The chemical problem at this site is to satisfy an exposed strand, whose backbone needs hydrogen-bond partners, while also suiting a mixture of aromatic, polar and acidic side chains on that strand and a neighbouring helix. The target is a thioesterase family protein from Mycolicibacterium, and the binder is a 64-residue minibinder. Every structure and binding effect described here is computed rather than measured.

Target sequence: MAEPVTFGPFEHQVGIEDTARVLGSGALEVLGTPRMLAWLEHATCHVMSTELEDTHTSLGVRVEVDHLRPSAVGSTVAITVRIESRSPKSVTFVVDAVSPDRPDKPLASGRITRAIVHTEDFLRRL

Starting binder: RIYIFKNADKAKVKETPEGLFIKEIDEKGKVFNPSFFSDSILENYSVKVYKDEDGNVVVEKERK

The two are predicted to dock like this:
Amino acid sequence: MAEPVTFGPFEHQVGIEDTARVLGSGALEVLGTPRMLAWLEHATCHVMSTELEDTHTSLGVRVEVDHLRPSAVGSTVAITVRIESRSPKSVTFVVDAVSPDRPDKPLASGRITRAIVHTEDFLRRL
Amino acid sequence: RIYIFKNADKAKVKETPEGLFIKEIDEKGKVFNPSFFSDSILENYSVKVYKDEDGNVVVEKERK
């Protein structure tokens, strides 16, 4: 079976502002899990923006991710994503983060599901 | 580090305050693969986009 298309890389360098200590999600000066999740979601959002018409957008609605290894300030995080499944209303991505120096040892891995919505209709119903 | 995109025909590069967005585009004009290098990456690395001898789109990240 052919492998699904993998998108990326989406690269970030960890700054002090990205740490668990600064974000309030932990005591240590390492990449905070909330920021890792935001970077993973950013990648899925960008992929969806290349797929959708301007009238539509996507919203992250489910995140199932293991944050497997710490990342020090100054380290590089490289993210790739691929589409695992899609329906008219949603797309589920498999997401992976690695250090480019150690691609064999994942930093994070999991799944993110994004719902597809008509932007104006969604905003009208808030 | 070097990323090679064999099925891409060309790339469009957009510089923004948050980083460098690259769209690798196939022969049919479809975005084949989006990629991104954040502003914090660009502080310490140059990122070059070019075609190699075989016609592949190459994205090369090199430390400054």

In the starting model, binder residues 34 to 38 pair backbone to backbone with the target between Gly8 and Glu11. The binder's Glu18, Phe21 and Val31 meet the target helix carrying His42, His46 and Thr50, while a short binder helix lies over the target's Gln13. Each variant is made from and compared with the reference, meaning the best design so far.

## Variant 1: positions 21 and 40

Given phenylalanine 21 to threonine and serine 40 to glutamate, the model would expect greatly diminished binding. In the reference, Phe21 on the binder's third strand rests against the target's His42 and His46, and Ser40 in the binder helix hydrogen-bonds to the backbone of target Gln13. The variant cannot be placed reliably on the target. Losing an aromatic cover for the histidines could be responsible, as could replacing a small hydroxyl with a carboxylate. The starting design remains the reference.

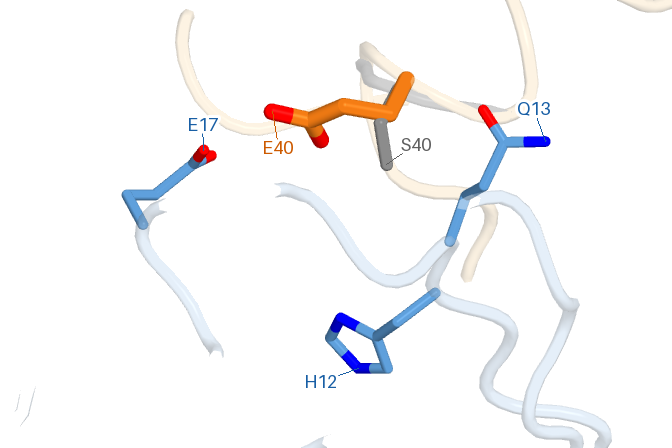
Serine 40 to glutamate, with the old side chain in gray, the new one in orange, and target His12, Gln13 and Glu17 in blue. These views use one predicted model apiece and draw its polar contacts as dashes; the text counts only contacts that most of the models share.

## Variant 2: positions 36 and 45

The variant with phenylalanine 36 to glutamine and tyrosine 45 to valine will presumably bind far more weakly than the reference. Phe36 sits in the binder's fourth strand, the pairing strand, with its backbone bonded to target Pro9 and Glu11 and its ring against Phe10, His12 and His42. Tyr45, on the fifth strand, only grazes target Gln13 and Thr76. No dependable complex emerges. A polar amide in place of the well-packed ring is the likelier cause, though the pair cannot prove it.

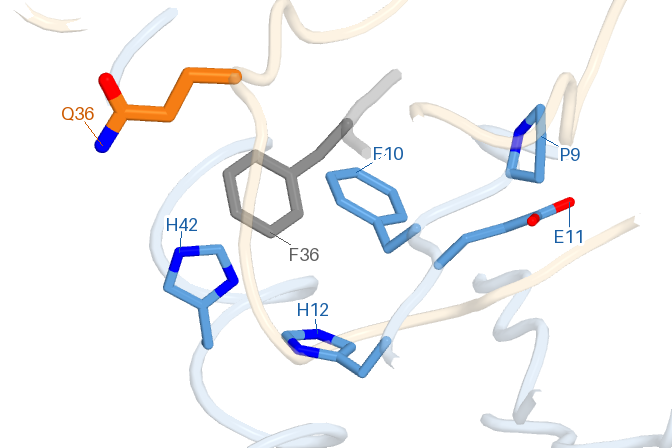
Phenylalanine 36 to glutamine, overlaid on the earlier design's pose, with target Phe10, His12 and His42.

## Variant 3: position 5

Mutating phenylalanine 5 to lysine is predicted to make binding much weaker. Phe5, on the binder's first strand, only brushes target Gly8 and Pro9, and the lysine actually gains a hydrogen bond to the Gly8 backbone. The contacts therefore don't explain the loss. Perhaps the ring supports the binder's own fold. Phe5 stays.

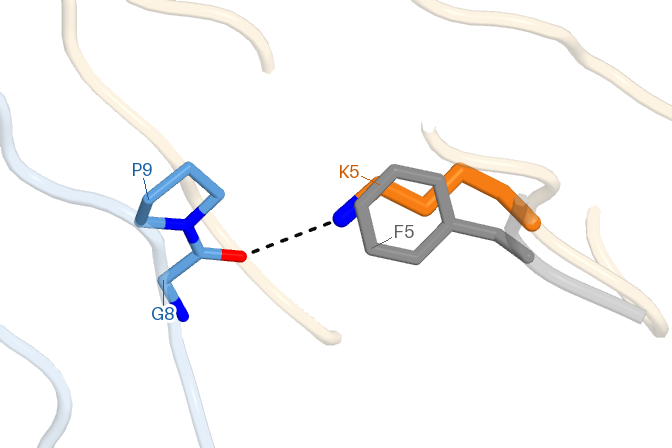
Phenylalanine 5 to lysine beside target Gly8 and Pro9.

## Variant 4: positions 37 and 44

With phenylalanine 37 to tyrosine and asparagine 44 to serine, the model expects sharply diminished binding. Locally little changes: Tyr37 on the pairing strand still lies against target Glu11, and Ser44 in the helix still hydrogen-bonds to target Gln13. The losses appear on the binder's first strand, where Arg1 releases the backbone of target Pro100 and Tyr3 loses target Pro9 and Glu11. The added hydroxyl may displace that strand, but either mutation could contribute. Both are dropped.

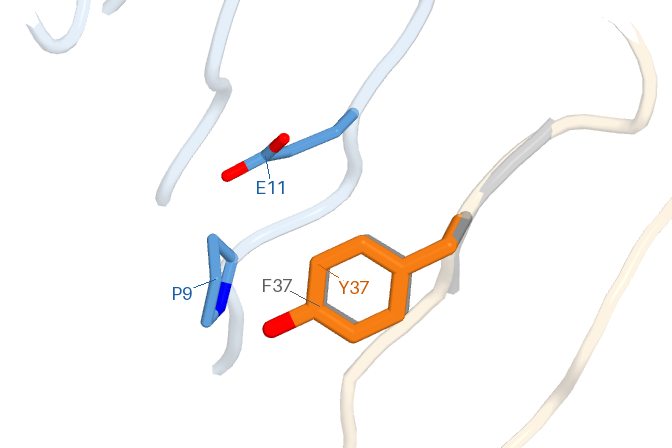
Phenylalanine 37 to tyrosine near target Pro9 and Glu11.

## Variant 5: position 34

The proline 34 to glutamate variant is predicted to bind more strongly than the reference. Pro34, on the pairing strand, touches the target's Phe7, Phe10, His46, Val47 and Thr50. Glutamate retains only the Phe10 contact and the backbone hydrogen bond with target Gly8, and binder Ser35 also loses its packing against Gly8.

Reduced packing doesn't account for a gain. One inference is that proline, with its constrained backbone and missing amide hydrogen, fits poorly in a pairing strand. This variant becomes the reference.

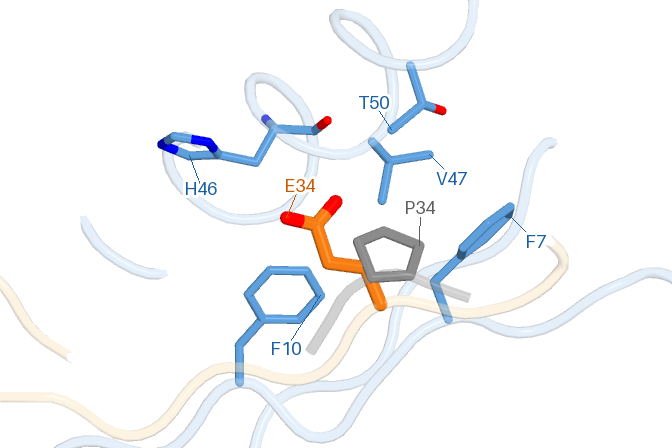
Proline 34 to glutamate among target Phe7, Phe10, His46, Val47 and Thr50.

## Variant 6: positions 36 and 38

Adding phenylalanine 36 to methionine and serine 38 to leucine should, by prediction, make binding much weaker. In the reference, Ser38 hydrogen-bonds to the backbone of target Glu11 and touches His12, which the binder's Phe36 ring also contacts. The variant has no trustworthy bound arrangement. Methionine is hydrophobic but lacks a flat face, and leucine is bulkier than serine and has no hydroxyl, so either might spoil the fit. Neither is kept.

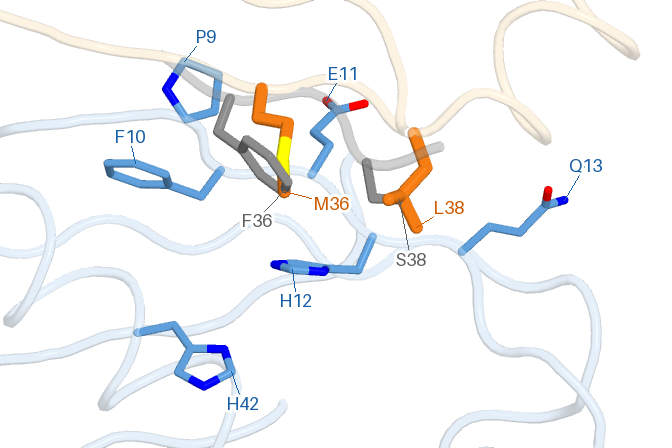
Phenylalanine 36 to methionine and serine 38 to leucine, with target Pro9 through Gln13 and His42.

## Variant 7: positions 27 and 44

Given glutamate 27 to lysine and asparagine 44 to aspartate, the model would expect improved binding. Binder position 27 is in a loop and makes no lasting target contact with either side chain. Asp44 keeps the hydrogen bond to target Gln13, whose amide is a suitable donor for a carboxylate. Elsewhere, binder Glu34 gains a hydrogen bond to target Thr50, while binder Ser38 gives up a hydrogen bond to the target's Glu11 backbone but keeps its strand pairing. The credit cannot be divided, and both mutations enter the reference.

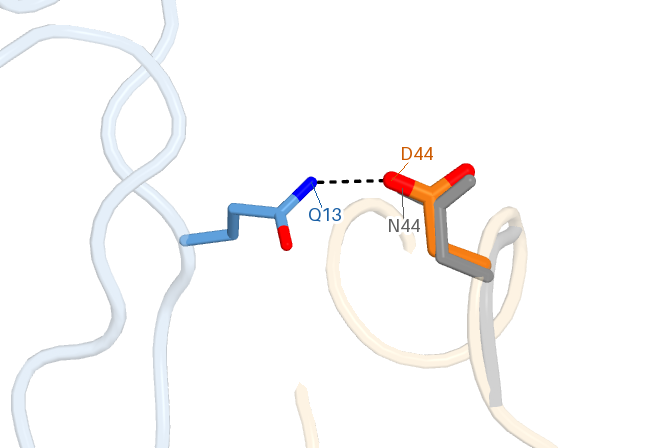
Asparagine 44 to aspartate beside target Gln13.

## Variant 8: position 37

The phenylalanine 37 to methionine variant is expected to bind far more weakly than the reference. Phe37 lies against target Glu11, and with methionine the model finds no convincing way to dock the binder. Because this is a lone mutation, it shows that hydrophobicity is not enough here. A rigid ring probably supplies a shape that a flexible chain cannot.

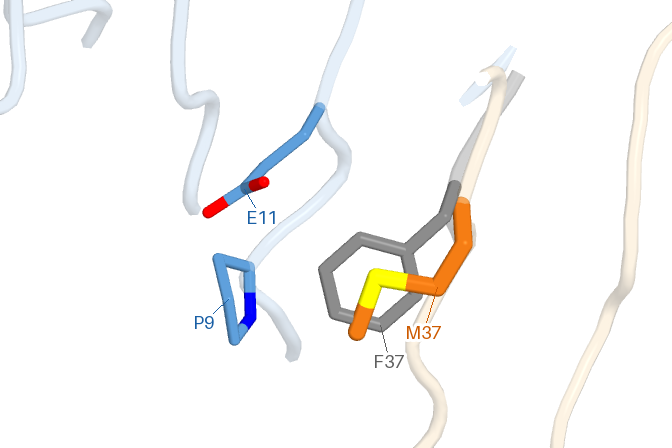
Phenylalanine 37 to methionine near target Pro9 and Glu11.

## Variant 9: position 33

Changing asparagine 33 to glutamine should weaken the modelled binding. Asn33, early in the pairing strand, hydrogen-bonds to the backbone of target Gly8. The longer glutamine keeps that bond, reaches the target's Thr6 backbone and leans on Phe7. Binder Lys23 also gains a hydrogen bond to target Thr50, and binder Glu34 picks up target Phe7 and His46. These added contacts leave the decline unexplained, and Asn33 is retained.

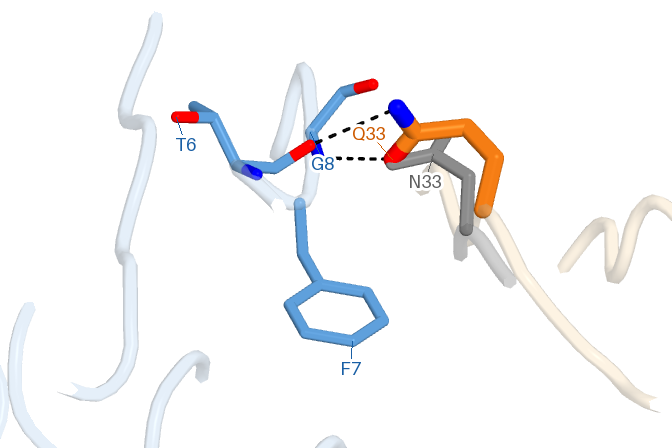
Asparagine 33 to glutamine alongside target Thr6, Phe7 and Gly8.

## Variant 10: positions 34 and 41

With glutamate 34 to aspartate and isoleucine 41 to leucine, the model expects greatly diminished binding. In the reference, Glu34 reaches target Phe10 and Thr50, while Ile41 in the binder helix fits against target Glu11, His12, Gln13 and Thr76. The variant yields no reliable complex. Aspartate is shorter and generally less comfortable in strands, and leucine moves the branch point of a closely surrounded side chain. Either could matter, however conservative they look, and both are discarded.

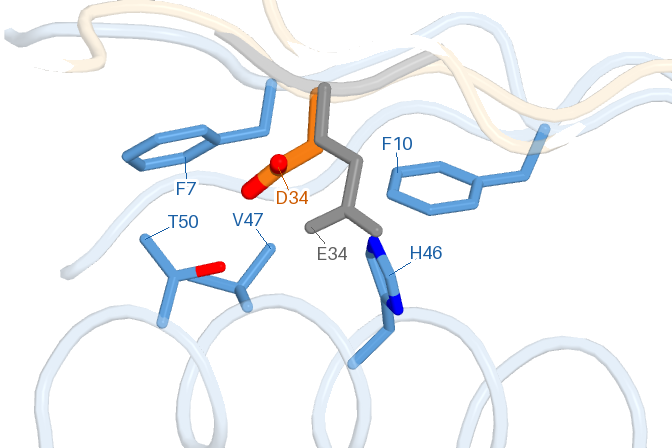
Glutamate 34 to aspartate with target Phe7, Phe10, His46, Val47 and Thr50.

## Variant 11: positions 3 and 34

The variant with tyrosine 3 to methionine and glutamate 34 to methionine is predicted to bind more strongly than the reference. On the first strand, Met3 keeps the contact with target Pro9 but gives up tyrosine's hydrogen bond to Glu11. Met34 preserves the pairing with target Gly8 and the contact with Phe10, and trades the Thr50 hydrogen bond for packing against His46. A long, uncharged side chain plausibly suits these rings, although neither mutation is tested alone. Both are carried forward.

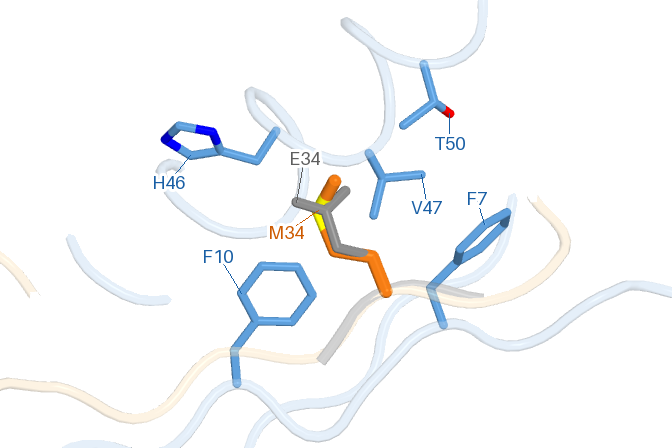
Glutamate 34 to methionine among target Phe7, Phe10, His46, Val47 and Thr50.

## Variant 12: positions 36 and 37

Adding phenylalanine 36 to tyrosine and phenylalanine 37 to glutamine should make the computed binding much weaker. Tyr36 reproduces the contacts of the original ring, but Gln37 hardly reaches target Glu11. The interface also loosens elsewhere: binder Met3 leaves target Pro9, binder Ser40 loses the target's Gln13 backbone, and binder Ile41 loses target Glu11. That points toward position 37, consistent with variant 8, without clearing the tyrosine. The reference stands.

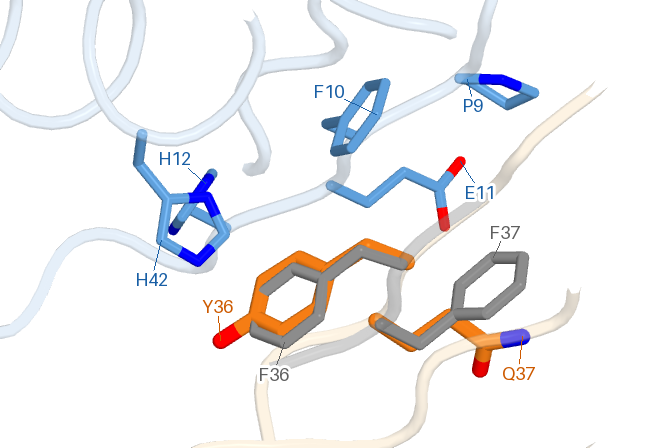
Phenylalanine 36 to tyrosine and phenylalanine 37 to glutamine, with target Pro9 through His12 and His42.

## Variant 13: position 37

Given phenylalanine 37 to leucine, the model would expect diminished binding. Leucine still touches target Glu11, but binder Lys61 no longer packs against that glutamate. The penalty is milder than methionine's was against the earlier reference, suggesting that a compact, branched side chain partly substitutes for the ring. Phe37 stays.

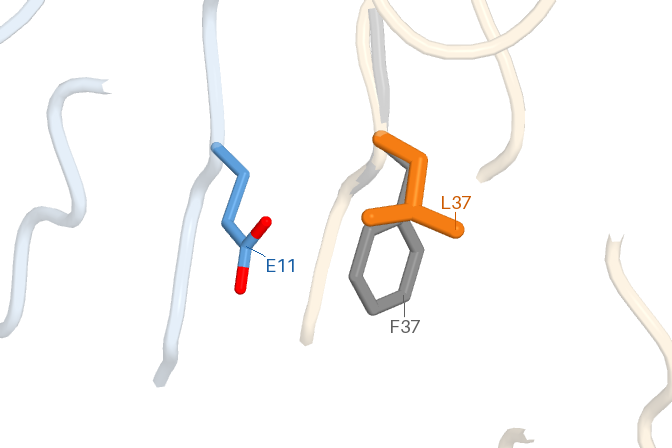
Phenylalanine 37 to leucine beside target Glu11.

## Variant 14: positions 36 and 61

The variant with phenylalanine 36 to glycine and lysine 61 to arginine is expected to bind far more weakly than the reference. Glycine keeps the backbone pairing but loses all of the ring's packing against target Phe10, His12 and His42. Arg61, on the sixth strand, maintains lysine's packing and salt bridge with target Glu11.

The binder's Arg1, Phe21 and Met34 gain contacts with target Pro100, Phe10 and Phe7 respectively, while its Val31 and Ile41 lose target Thr50 and Thr76. The space vacated by the ring is the likely problem, and the variant is set aside.

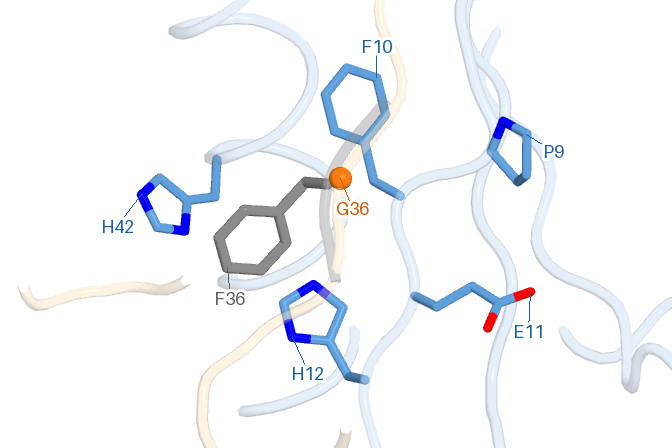
Phenylalanine 36 to glycine with target Pro9 through His12 and His42.

## Variant 15: positions 32 and 61

Adding phenylalanine 32 to glutamate and lysine 61 to arginine should leave predicted binding about the same. Position 32, at the start of the pairing strand, only skims target Val5 and Phe7 with either side chain. Arginine again preserves the salt bridge to target Glu11. Unless the two effects cancel, both mutations are tolerated, which implicates the glycine in variant 14. The reference is unchanged.

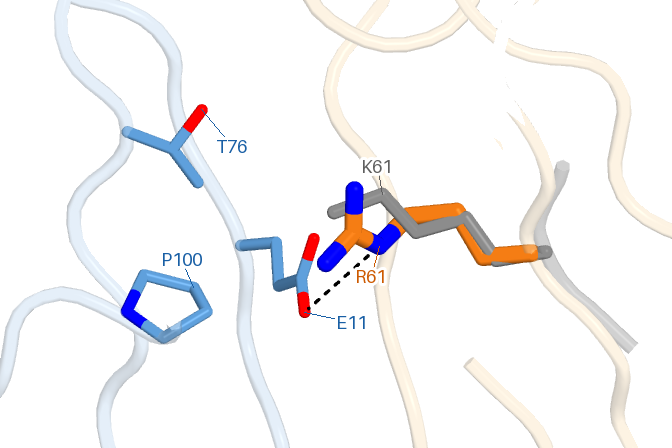
Lysine 61 to arginine near target Glu11, Thr76 and Pro100.

## Variant 16: positions 24 and 36

With glutamate 24 to leucine and phenylalanine 36 to glycine, the model expects diminished binding. Position 24, on the binder's third strand, has no persistent target contact before or after. Gly36 again pairs with the target backbone while losing the packing against Phe10, His12 and His42. Binder Met34 gains target Phe7 and Thr50, and binder Arg1 gains Pro100, but binder Lys61 loses its packing on target Glu11. The contacts don't clearly explain why the penalty is smaller than in variant 14. Neither mutation is kept.

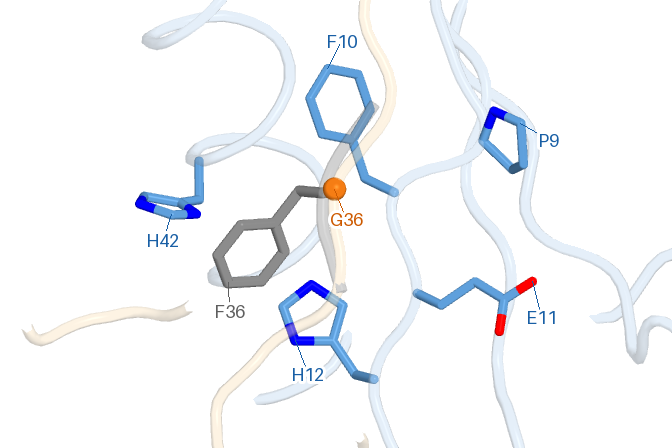
Phenylalanine 36 to glycine opposite target Phe10, His12 and His42.

## Variant 17: position 31

The valine 31 to isoleucine variant is predicted to bind on par with the reference. Both side chains reach from a binder loop to rest on target Thr50. The extra carbon finds no new partner, so there appears to be little to gain from it, and Val31 remains.

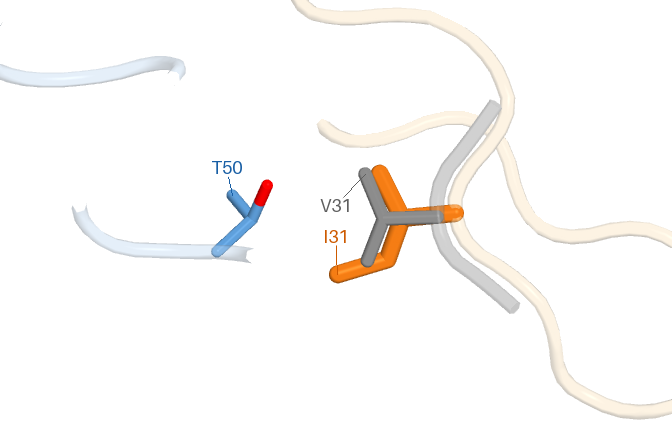
Valine 31 to isoleucine beside target Thr50.

## What the predictions favor

The best design overall is variant 11, with predicted binding far better than the start's and a confidently modelled interface. Its net mutations are tyrosine 3 to methionine, glutamate 27 to lysine, proline 34 to methionine and asparagine 44 to aspartate.

Final binder: RIMIFKNADKAKVKETPEGLFIKEIDKKGKVFNMSFFSDSILEDYSVKVYKDEDGNVVVEKERK

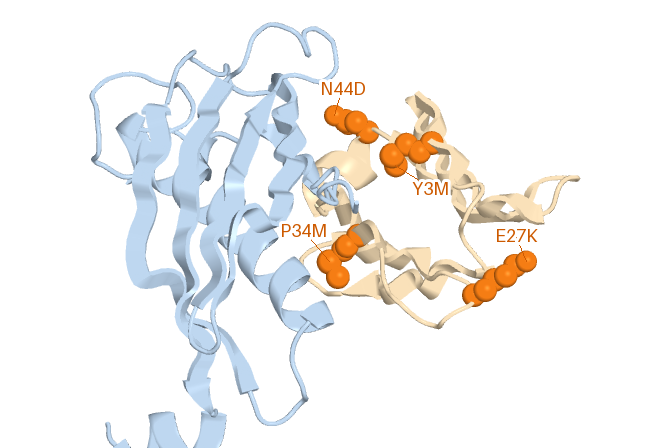
The whole final complex, with the target in pale blue, the binder in pale orange and the side chains that differ from the start as orange spheres.

The predictions favor a binder strand paired with the target from Gly8 to Glu11, carrying phenylalanines at positions 36 and 37. Phe36 covers target Phe10, His12 and His42, and every variant replacing it fares worse, though always alongside a second mutation. Phe37 lies on target Glu11, and single mutations support it directly. Position 34 does best with a long side chain, such as methionine against target Phe10 and His46.

Around that core, the favored design keeps Phe21 on the target's helical histidines, Ile41 against target Glu11 to Gln13 and Thr76, and small hydroxyl side chains at 38 and 40. It offers a hydrogen-bond partner at 44 for target Gln13, a branched hydrophobic residue at 31 for target Thr50, and positive charges at 61 and 30 for target Glu11 and Glu51. The predictions argue against proline at 34, lysine at 5, glutamine at 33, and replacing either central phenylalanine with a smaller, more flexible or more polar residue.